Side-chain preferences of a nanobody against an Amycolatopsis histidine phosphatase

A histidine of the kind that gives the histidine phosphatases their name lay at one side of the site examined here, among loops and helices bearing acidic, basic and aromatic side chains. The target was a histidine phosphatase family protein from Amycolatopsis, and the binder was a nanobody (VHH) of 118 residues.

Target sequence: MDAPRRLIVVRHAKSDWTDDLPDHDRPLAPRGLRAAPKLGRWLVDAGYVPELVFCSTARRTRETWQHVAGELPAAPPVTFDEDLYGADVPELLNAASRTPPEVTAVALVAHEPGVSDLTLHLAGHGDDTRAVQVKFPTGAAAVLETTDPWDALAAAKLVAFFRPREA

Starting nanobody: QLQLVESGGGLVQAGGSLRLSCTASGSTTYMGWFRQGPGKEREFVASIGYSGRFKYYADSVKGRFTISRDNAKNTLYLQMNSLKSEDTAVYYCAAREPGSESRDFDHWGKGTRVTVSS

Co-folded model of the target and the binder:
């Protein structure tokens, strides 16, 4: 039996609403800058450090992962993907599908509603996903485990849901 | 506030082609086309993600219509080929609010009329 695959679905940290910047270029707010390292420390402590990352090109997602990665023992390779900006489930699944088969843990850094929709698409709308059904906060991460191959993800179990205010 | 302006509608013979355009006043994520025929509810036609790579079509138009976008010009297109009388409708451009947590299209144009004659 192959080891399970982990998909870590990350919503960017709190962004700053400043004068007339295009949405793609909005930076993290100070609260977001403080929150993003908490996710990084949690990934290490809980044993969920990804081997590979796909990150939206938006500034807030890039800055989120920068501050998360700063807490990891070694920064994994990151691909910045325009398809992930404002992405829904098909775009997120397509990014994950590009993961090499020998990789067992990958992160997607993206946006609502796509991060909630993907998590619930894979893990279902049961009691174990109730917190995600209520809210996927900025700076949060859902850890999904599956035996599906990366190019045919259909079902996964939600094994952890990190929320920075509760950590 | 994001504004959407459609153009390219008109009268065309069955089997003909038209290209609709929609210019947005700023950048967007998802954009789409909807239509409302005489005596019908507004229905989905096509949508496209930010990069232009992911495209979605209603079954009734698949293979005949092509959605595309040019982000440098903030412009959405709908190429309509092999037009049928049932394609007669007012066509609306729609866009999702940037940064929105909603799945809904939040911004709508005023529409452009397409009439397909036999």
């Amino acid at each position: 039996m192959d080891a399970p695959r982990r998909l870590i679905v990350v919503r960017h940290a709190k962004s700053d609403w400043t004068d007339d910047l295009p949405d793609h270029d909005r930076p993290l707010a100070p609260r977001g800058l403080r929150a993003a390292p908490k996710l990084g420390r949690w990934l290490v402590d809980a044993g969920y450090v990804p081997e590979l990352v796909f990150c939206s090109t938006a500034r807030r997602t890039r800055e989120t992962w920068q501050h998360v990665a700063g807490e990891l023992p070694a920064a994994p390779p990151v691909t910045f993907d325009e398809d992930l900006y404002g992405a829904d489930v098909p775009e997120l699944l397509n990014a994950a599908s590009r993961t090499p088969p020998e990789v067992t843990a990958v992160a997607l850094v993206a946006h609502e509603p796509g991060v909630s929709d993907l998590t619930l698409h894979l893990a279902g709308h049961g009691d174990d996903t109730r917190a995600v059904q209520v809210k996927f906060p900025t700076g949060a991460a859902a850890v999904l485990e599956t035996t599906d191959p990366w190019d045919a993800l259909a079902a996964a179990k939600l094994v952890a849901f990190f929320r920075p205010r509760e950590a | 506030q994001l504004q959407l302006v459609e153009s390219g509608g008109g009268l065309v013979q069955a089997g003909g082609s038209l290209r609709l355009s929609c210019t947005a006043s700023g950048s967007t994520t998802y954009m789409g086309w909807f239509r409302q025929g005489p005596g019908k509810e507004r229905e989905f036609v096509a949508s496209i993600g930010y990069s232009g790579r992911f495209k979605y079509y209603a079954d009734s138009v698949k293979g005949r219509f092509t959605i595309s976008r040019d982000n440098a010009k903030n412009t959405l297109y709908l190429q309509m080929n092999s037009l049928k009388s049932e394609d007669t409708a007012v066509y609306y451009c729609a866009a999702r609010e940037p940064g929105s947590e909603s799945r809904d299209f939040d911004h709508w144009g005023k529409g452009t009329r397409v009439t397909v004659s036999s």

Residues were numbered sequentially along each chain, not by an antibody scheme. In each round a variant of the current lead was compared with that lead, and replaced it only if it ranked better. All structures and outcomes came from computational prediction of the complex, and none was confirmed by experiment.

In round 1, Y50R+S102G ranked worse than the starting design. The binder's Tyr50 had rested against Glu82 and Tyr85 of the target, while its Ser102 only grazed target Pro113. The variant could not be placed reliably, so its contacts were unknown and the loss could not be assigned to either mutation.

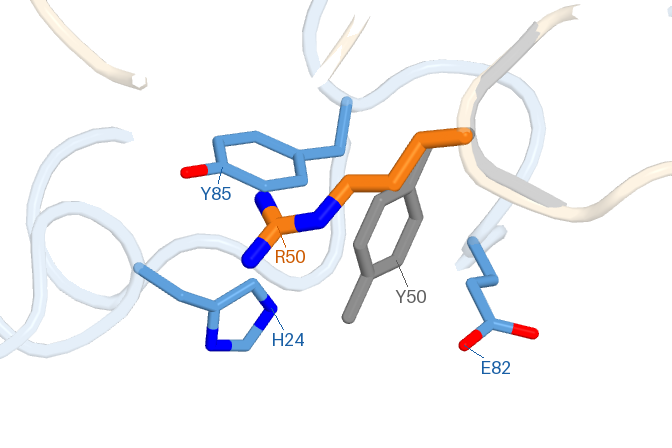
Y50R laid onto the earlier pose, with the old side chain in gray, the new one in orange and target His24, Glu82 and Tyr85 in blue. In every panel, a dashed line is a polar contact in that particular model; the text counts only contacts that most of the models share.

Round 2 tested P98A, and computed binding went down. Pro98, in the nanobody's third hypervariable loop (CDR3), had lain against Asp23 on a target helix, and the alanine variant gave no dependable complex. Proline restricts the backbone, so a looser loop was one possible cause. The starting design remained the lead.

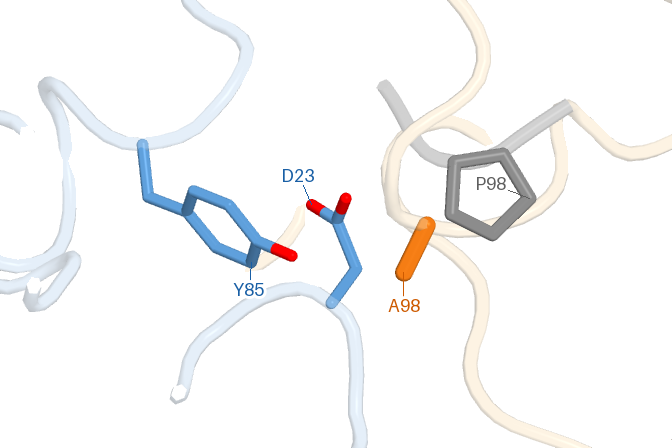
P98A superimposed on the earlier pose, with target Asp23 and Tyr85.

With G49N in round 3, the modelled interaction became stronger. The binder's Gly49 had made only glancing contact with target Glu91, whereas Asn49 formed a hydrogen bond to target Asp83. An amide can donate to a carboxylate where glycine has no side chain to offer, and this apparently outweighed the loss of packing between binder Ser51 and the same aspartate. G49N was carried forward.

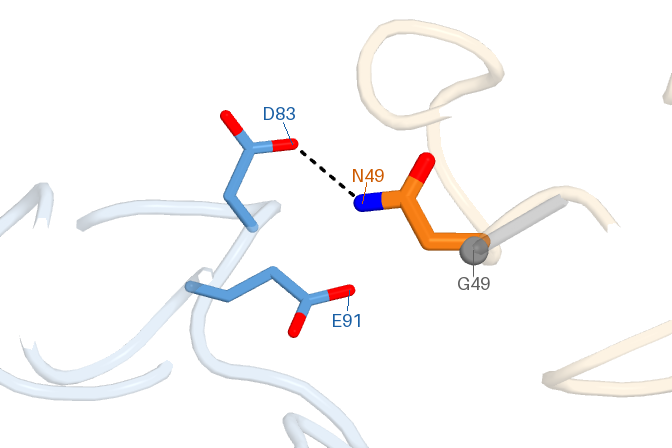
G49N with target Asp83 and Glu91.

Round 4 introduced Y56M, which was predicted to bind worse and was dropped. In the current lead, binder Tyr56 lightly touched Pro90 and Glu91 on a target helix. Methionine kept no lasting contact, although binder Phe54 now reached Pro90. A flexible chain may have covered this surface less well than a rigid ring.

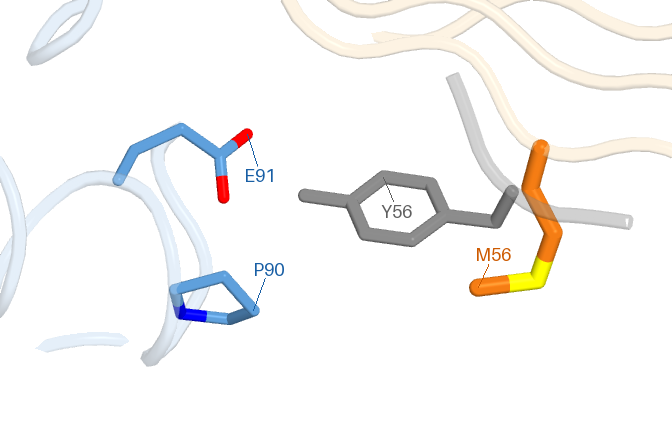
Y56M beside target Pro90 and Glu91.

The pair F54K+S100R ranked worse in round 5. Binder Phe54 had packed against target Asp83, Glu91 and Asn94, and binder Ser100 had just brushed target Glu112 and Pro113. Although both positions lay near acidic residues, the more positive variant yielded no trustworthy pose, leaving no contacts to explain the result.

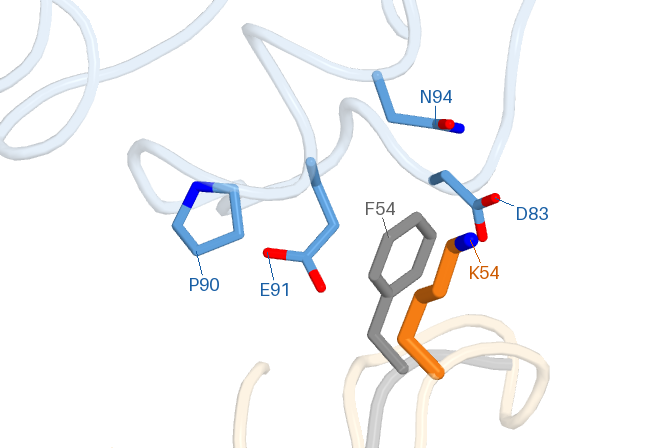
F54K with target Asp83, Pro90, Glu91 and Asn94.

In round 6, Y30K sent computed binding sharply up. The binder's Tyr30 had leaned on target Asp88 and Glu91 and hydrogen-bonded to the latter. Lys30 instead made a salt bridge with Asp88, and elsewhere binder Arg103 gained packing against target Asp117. A flexible cation probably complemented the acidic loop residue better than a neutral ring had. The current lead now carried G49N+Y30K.

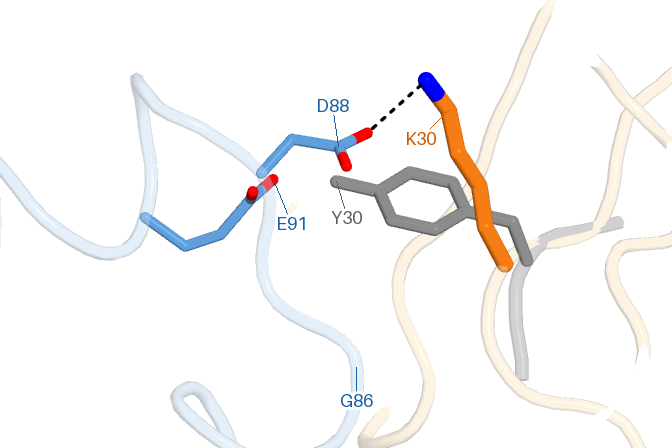
Y30K with target Gly86, Asp88 and Glu91.

Round 7 tried E101W, and the modelled interaction weakened. Glu101 in the binder's CDR3 had formed a salt bridge with Arg11, on a target strand, and packed against target Glu112. Tryptophan lost these contacts and scarcely reached target Pro113, which suggested that its large surface was no substitute for a paired charge. Glu101 was retained.

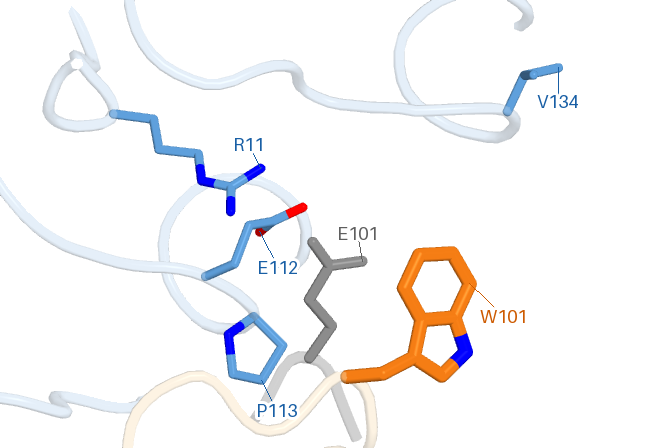
E101W with target Arg11, Glu112, Pro113 and Val134.

In round 8, P98A+S100D was predicted to bind better. Binder Ala98 lay against target Asp23, as proline had. Where Ser100 had merely skimmed target Glu112 and Pro113, the binder's new Asp100 packed against target His12 and Trp17, hydrogen-bonded to Ser15 and Trp17, made a backbone hydrogen bond with Arg11 and formed a salt bridge with Arg60. Binder Arg96 also gained a hydrogen bond to the backbone of target Gly86.

A pocket lined with arginines and hydrogen-bond donors is well suited to a carboxylate. Since P98A alone had ranked worse, the aspartate was the likelier source of the gain, although S100D was never tested by itself. Both mutations joined G49N and Y30K in the current lead.

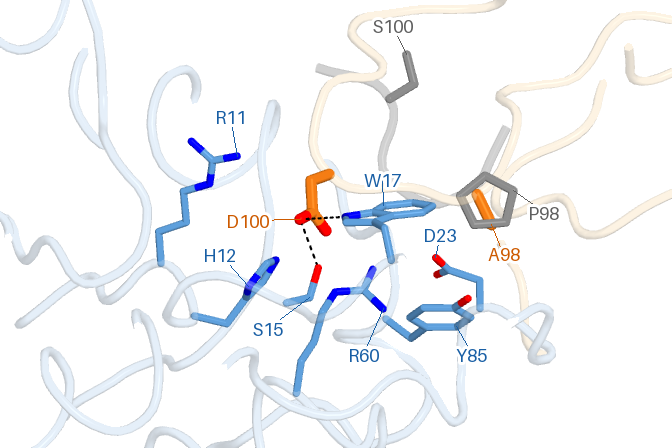
P98A+S100D, with the old binder laid onto the new pose, among target Arg11, His12, Ser15, Trp17, Asp23 and Arg60.

Round 9 combined T29N+E101D and ranked far worse. Binder Thr29 had sat against target Tyr85 and Gly86, and asparagine exchanged that packing for a hydrogen bond to the Tyr85 backbone. Binder Asp101 kept the charge of glutamate but lost the salt bridge to target Arg11 and found no other stable partner. Being a methylene shorter, it may have lacked the reach, though either mutation could have caused the fall.

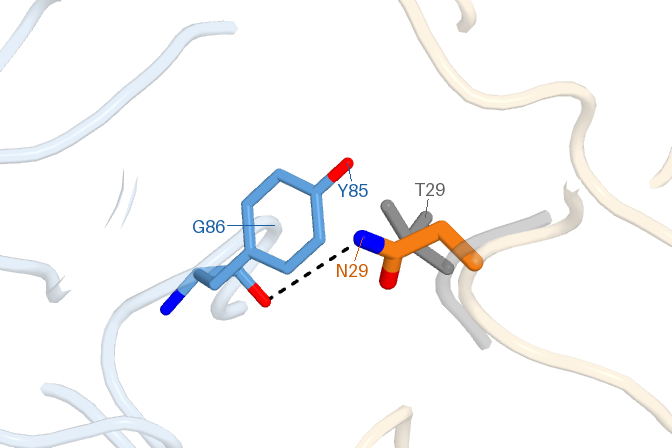
T29N beside target Tyr85 and Gly86.

With Y50I+R96E in round 10, computed binding dropped steeply. In the lead, binder Arg96 made a salt bridge with target Asp88, bonded to the Gly86 backbone and touched Pro113, while binder Tyr50 covered target Glu82 and Tyr85. No reliable arrangement emerged for the variant. A glutamate facing Asp88 would be expected to repel it, but that effect could not be separated from the loss of the tyrosine.

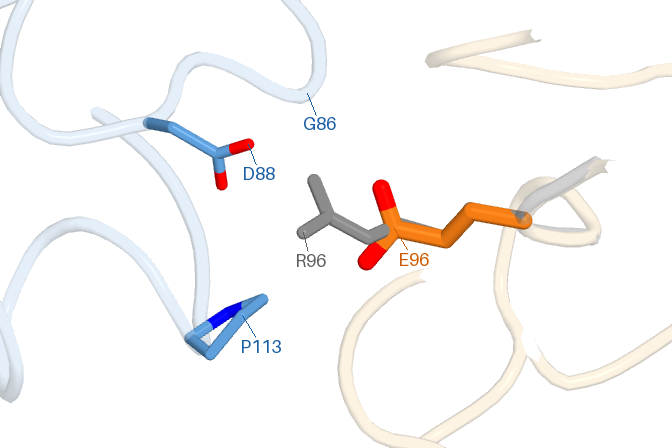
R96E laid onto the earlier pose, with target Gly86, Asp88 and Pro113.

Round 11 made the single mutation A98Y, and the modelled interaction became much weaker. Like alanine, the tyrosine contacted target Asp23, and it also reached target Trp17, while binder Asp100 gained a hydrogen bond to target His12. These added contacts did not account for the outcome. One possibility was that a bulky ring beside Trp17 disturbed the seating of CDR3.

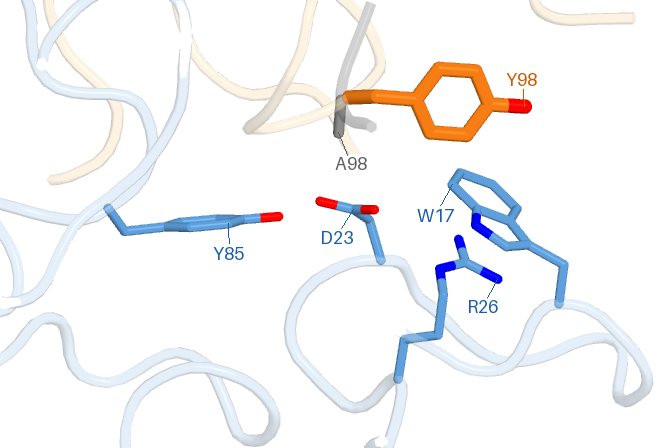
A98Y with target Trp17, Asp23, Arg26 and Tyr85.

In round 12, F54K was tested alone and ranked worse. Binder Lys54 still lay against target Asp83 and Glu91, but it formed no salt bridge with either and lost the phenylalanine's contact with Asn94. A new hydrogen bond from binder Glu101 to target His12 did not compensate. Despite its acidic surroundings, this position seemed to favor a broad, flat side chain over a positive charge.

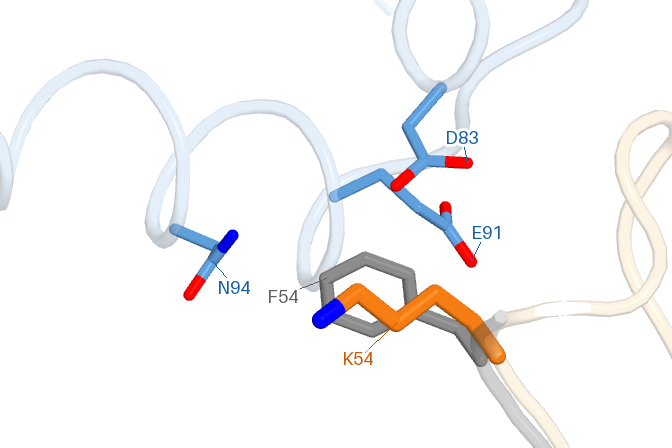
F54K with target Asp83, Glu91 and Asn94.

The K30N variant of round 13 was predicted to bind far worse. The salt bridge from binder Lys30 to target Asp88 gave way to hydrogen bonds with Asp88 and the Gly86 backbone. The decline came even though binder Glu101 gained hydrogen bonds to target His12 and His111 and a salt bridge with Arg60. Both tyrosine and asparagine had now ranked well below lysine, pointing to positive charge as the useful property at binder position 30.

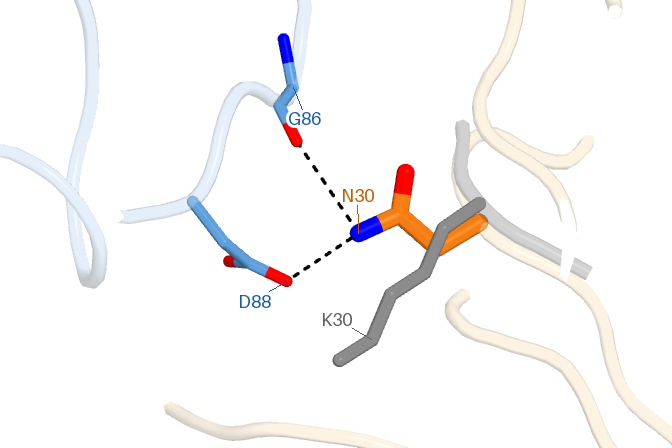
K30N beside target Gly86 and Asp88.

Round 14 paired D100Q+R103Y, and computed binding fell. Binder Gln100 kept none of the aspartate's interactions with target Arg11, His12, Ser15, Trp17 and Arg60. Binder Arg103 had packed against target Pro113, whereas tyrosine only skirted Pro113 and Asp117. The lost contacts were consistent with a pocket that preferred a short anion to a longer neutral amide, but the share of each mutation remained unresolved.

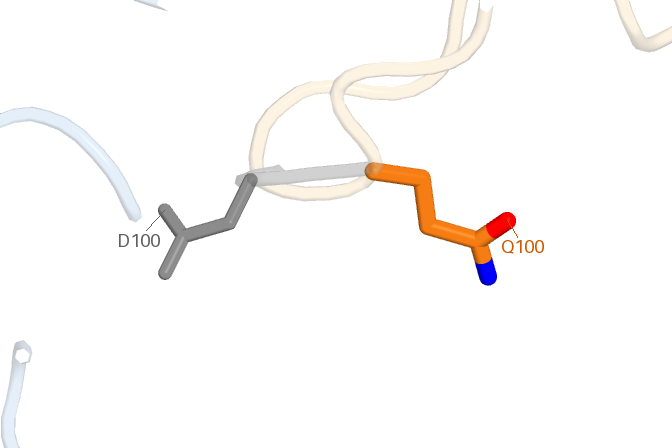
D100Q, with the old binder laid onto the new pose and no target residue near enough to be drawn.

In round 15, A98H ranked far below the current lead. The histidine preserved alanine's packing against target Asp23, added a hydrogen bond to it and contacted target Trp17, so again the contacts offered no direct explanation. Two different aromatic rings had now reached Trp17 with similarly poor outcomes, which strengthened the inference that binder position 98 tolerated little bulk.

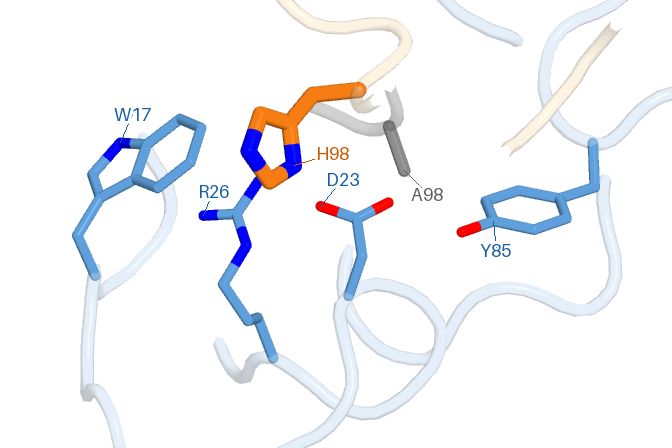
A98H with target Trp17, Asp23, Arg26 and Tyr85.

Round 16 applied Y56W+R96G, and the modelled interaction weakened greatly. In this lead, binder Tyr56 rested on target Pro90 and hydrogen-bonded to Glu91. Tryptophan lacks the tyrosine hydroxyl, and glycine has no side chain to replace that of binder Arg96 at target Gly86, Asp88 and Pro113. The variant's position was too uncertain for new contacts to be read. Both variants lacking Arg96 had fared very poorly, although each carried a second mutation.

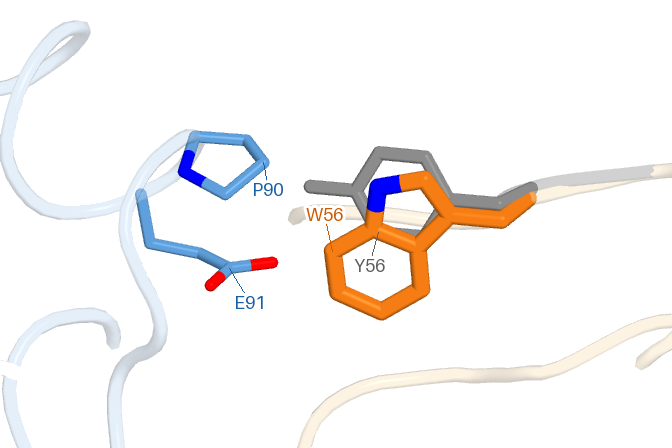
Y56W superimposed on the earlier pose, with target Pro90 and Glu91.

In round 17, Y50L was predicted to bind worse. Binder Leu50 kept the tyrosine's contact with target Tyr85 but not that with Glu82. Binder Ser51 also lost its packing against Glu82, while binder Arg53 gained some. Leucine was probably too short to span both target residues as the aromatic side chain had.

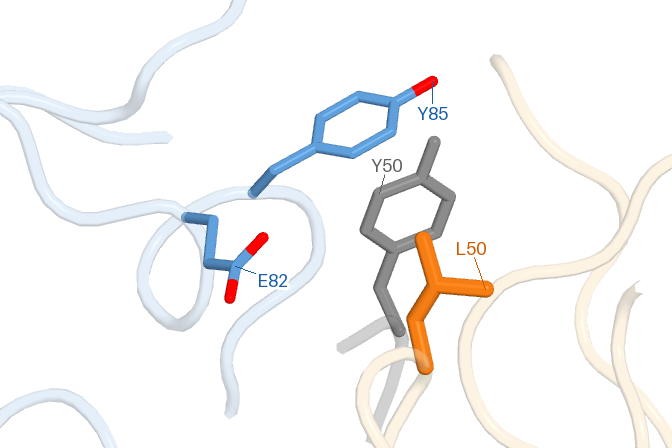
Y50L with target Glu82 and Tyr85.

The best design overall was therefore the lead from round 8, Y30K+G49N+P98A+S100D. It ranked far better than the starting nanobody, and its interface was predicted with confidence.

Final nanobody: QLQLVESGGGLVQAGGSLRLSCTASGSTTKMGWFRQGPGKEREFVASINYSGRFKYYADSVKGRFTISRDNAKNTLYLQMNSLKSEDTAVYYCAAREAGDESRDFDHWGKGTRVTVSS

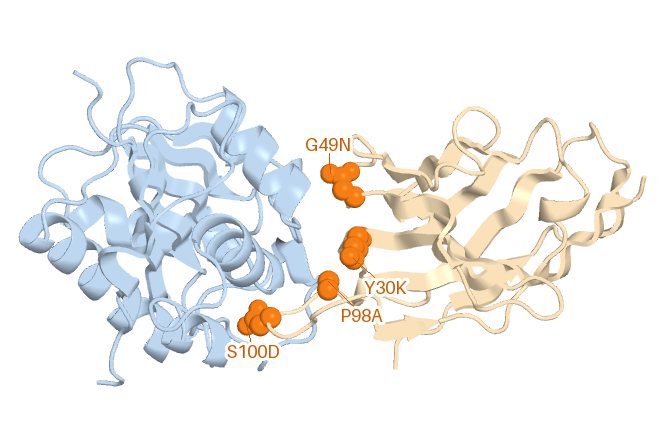
The whole final complex, with the target in pale blue, the binder in pale orange and the side chains of Y30K+G49N+P98A+S100D as orange spheres.

Taken together, the predictions favored a binder that matched two oppositely charged regions of the target. Target Asp88 was best met by cations, with direct support for lysine at binder position 30 and support from paired mutations for arginine at 96. The region around target Arg11, His12, Ser15, Trp17 and Arg60 was best met by carboxylates, with a binder aspartate at 100 in the pocket and a glutamate at 101 reaching Arg11. The case for Asp100 likewise rested on paired mutations and on its contacts.

Elsewhere the predictions favored a hydrogen-bond donor, asparagine, at binder position 49 facing target Asp83. They also favored aromatic side chains at binder positions 50, 54 and 56, with tyrosine over target Glu82 and Tyr85, phenylalanine over Asp83, Glu91 and Asn94, and tyrosine beside Pro90 and Glu91. They disfavored replacing those rings with flexible or aliphatic chains, neutralizing binder position 30, giving up the glutamate at 101 and placing an aromatic ring at 98, where alanine was accepted only alongside Asp100. Neither extra contacts nor a positive charge merely close to acidic residues was enough to raise computed binding, and the charges that the predictions favored were those that reached a specific partner.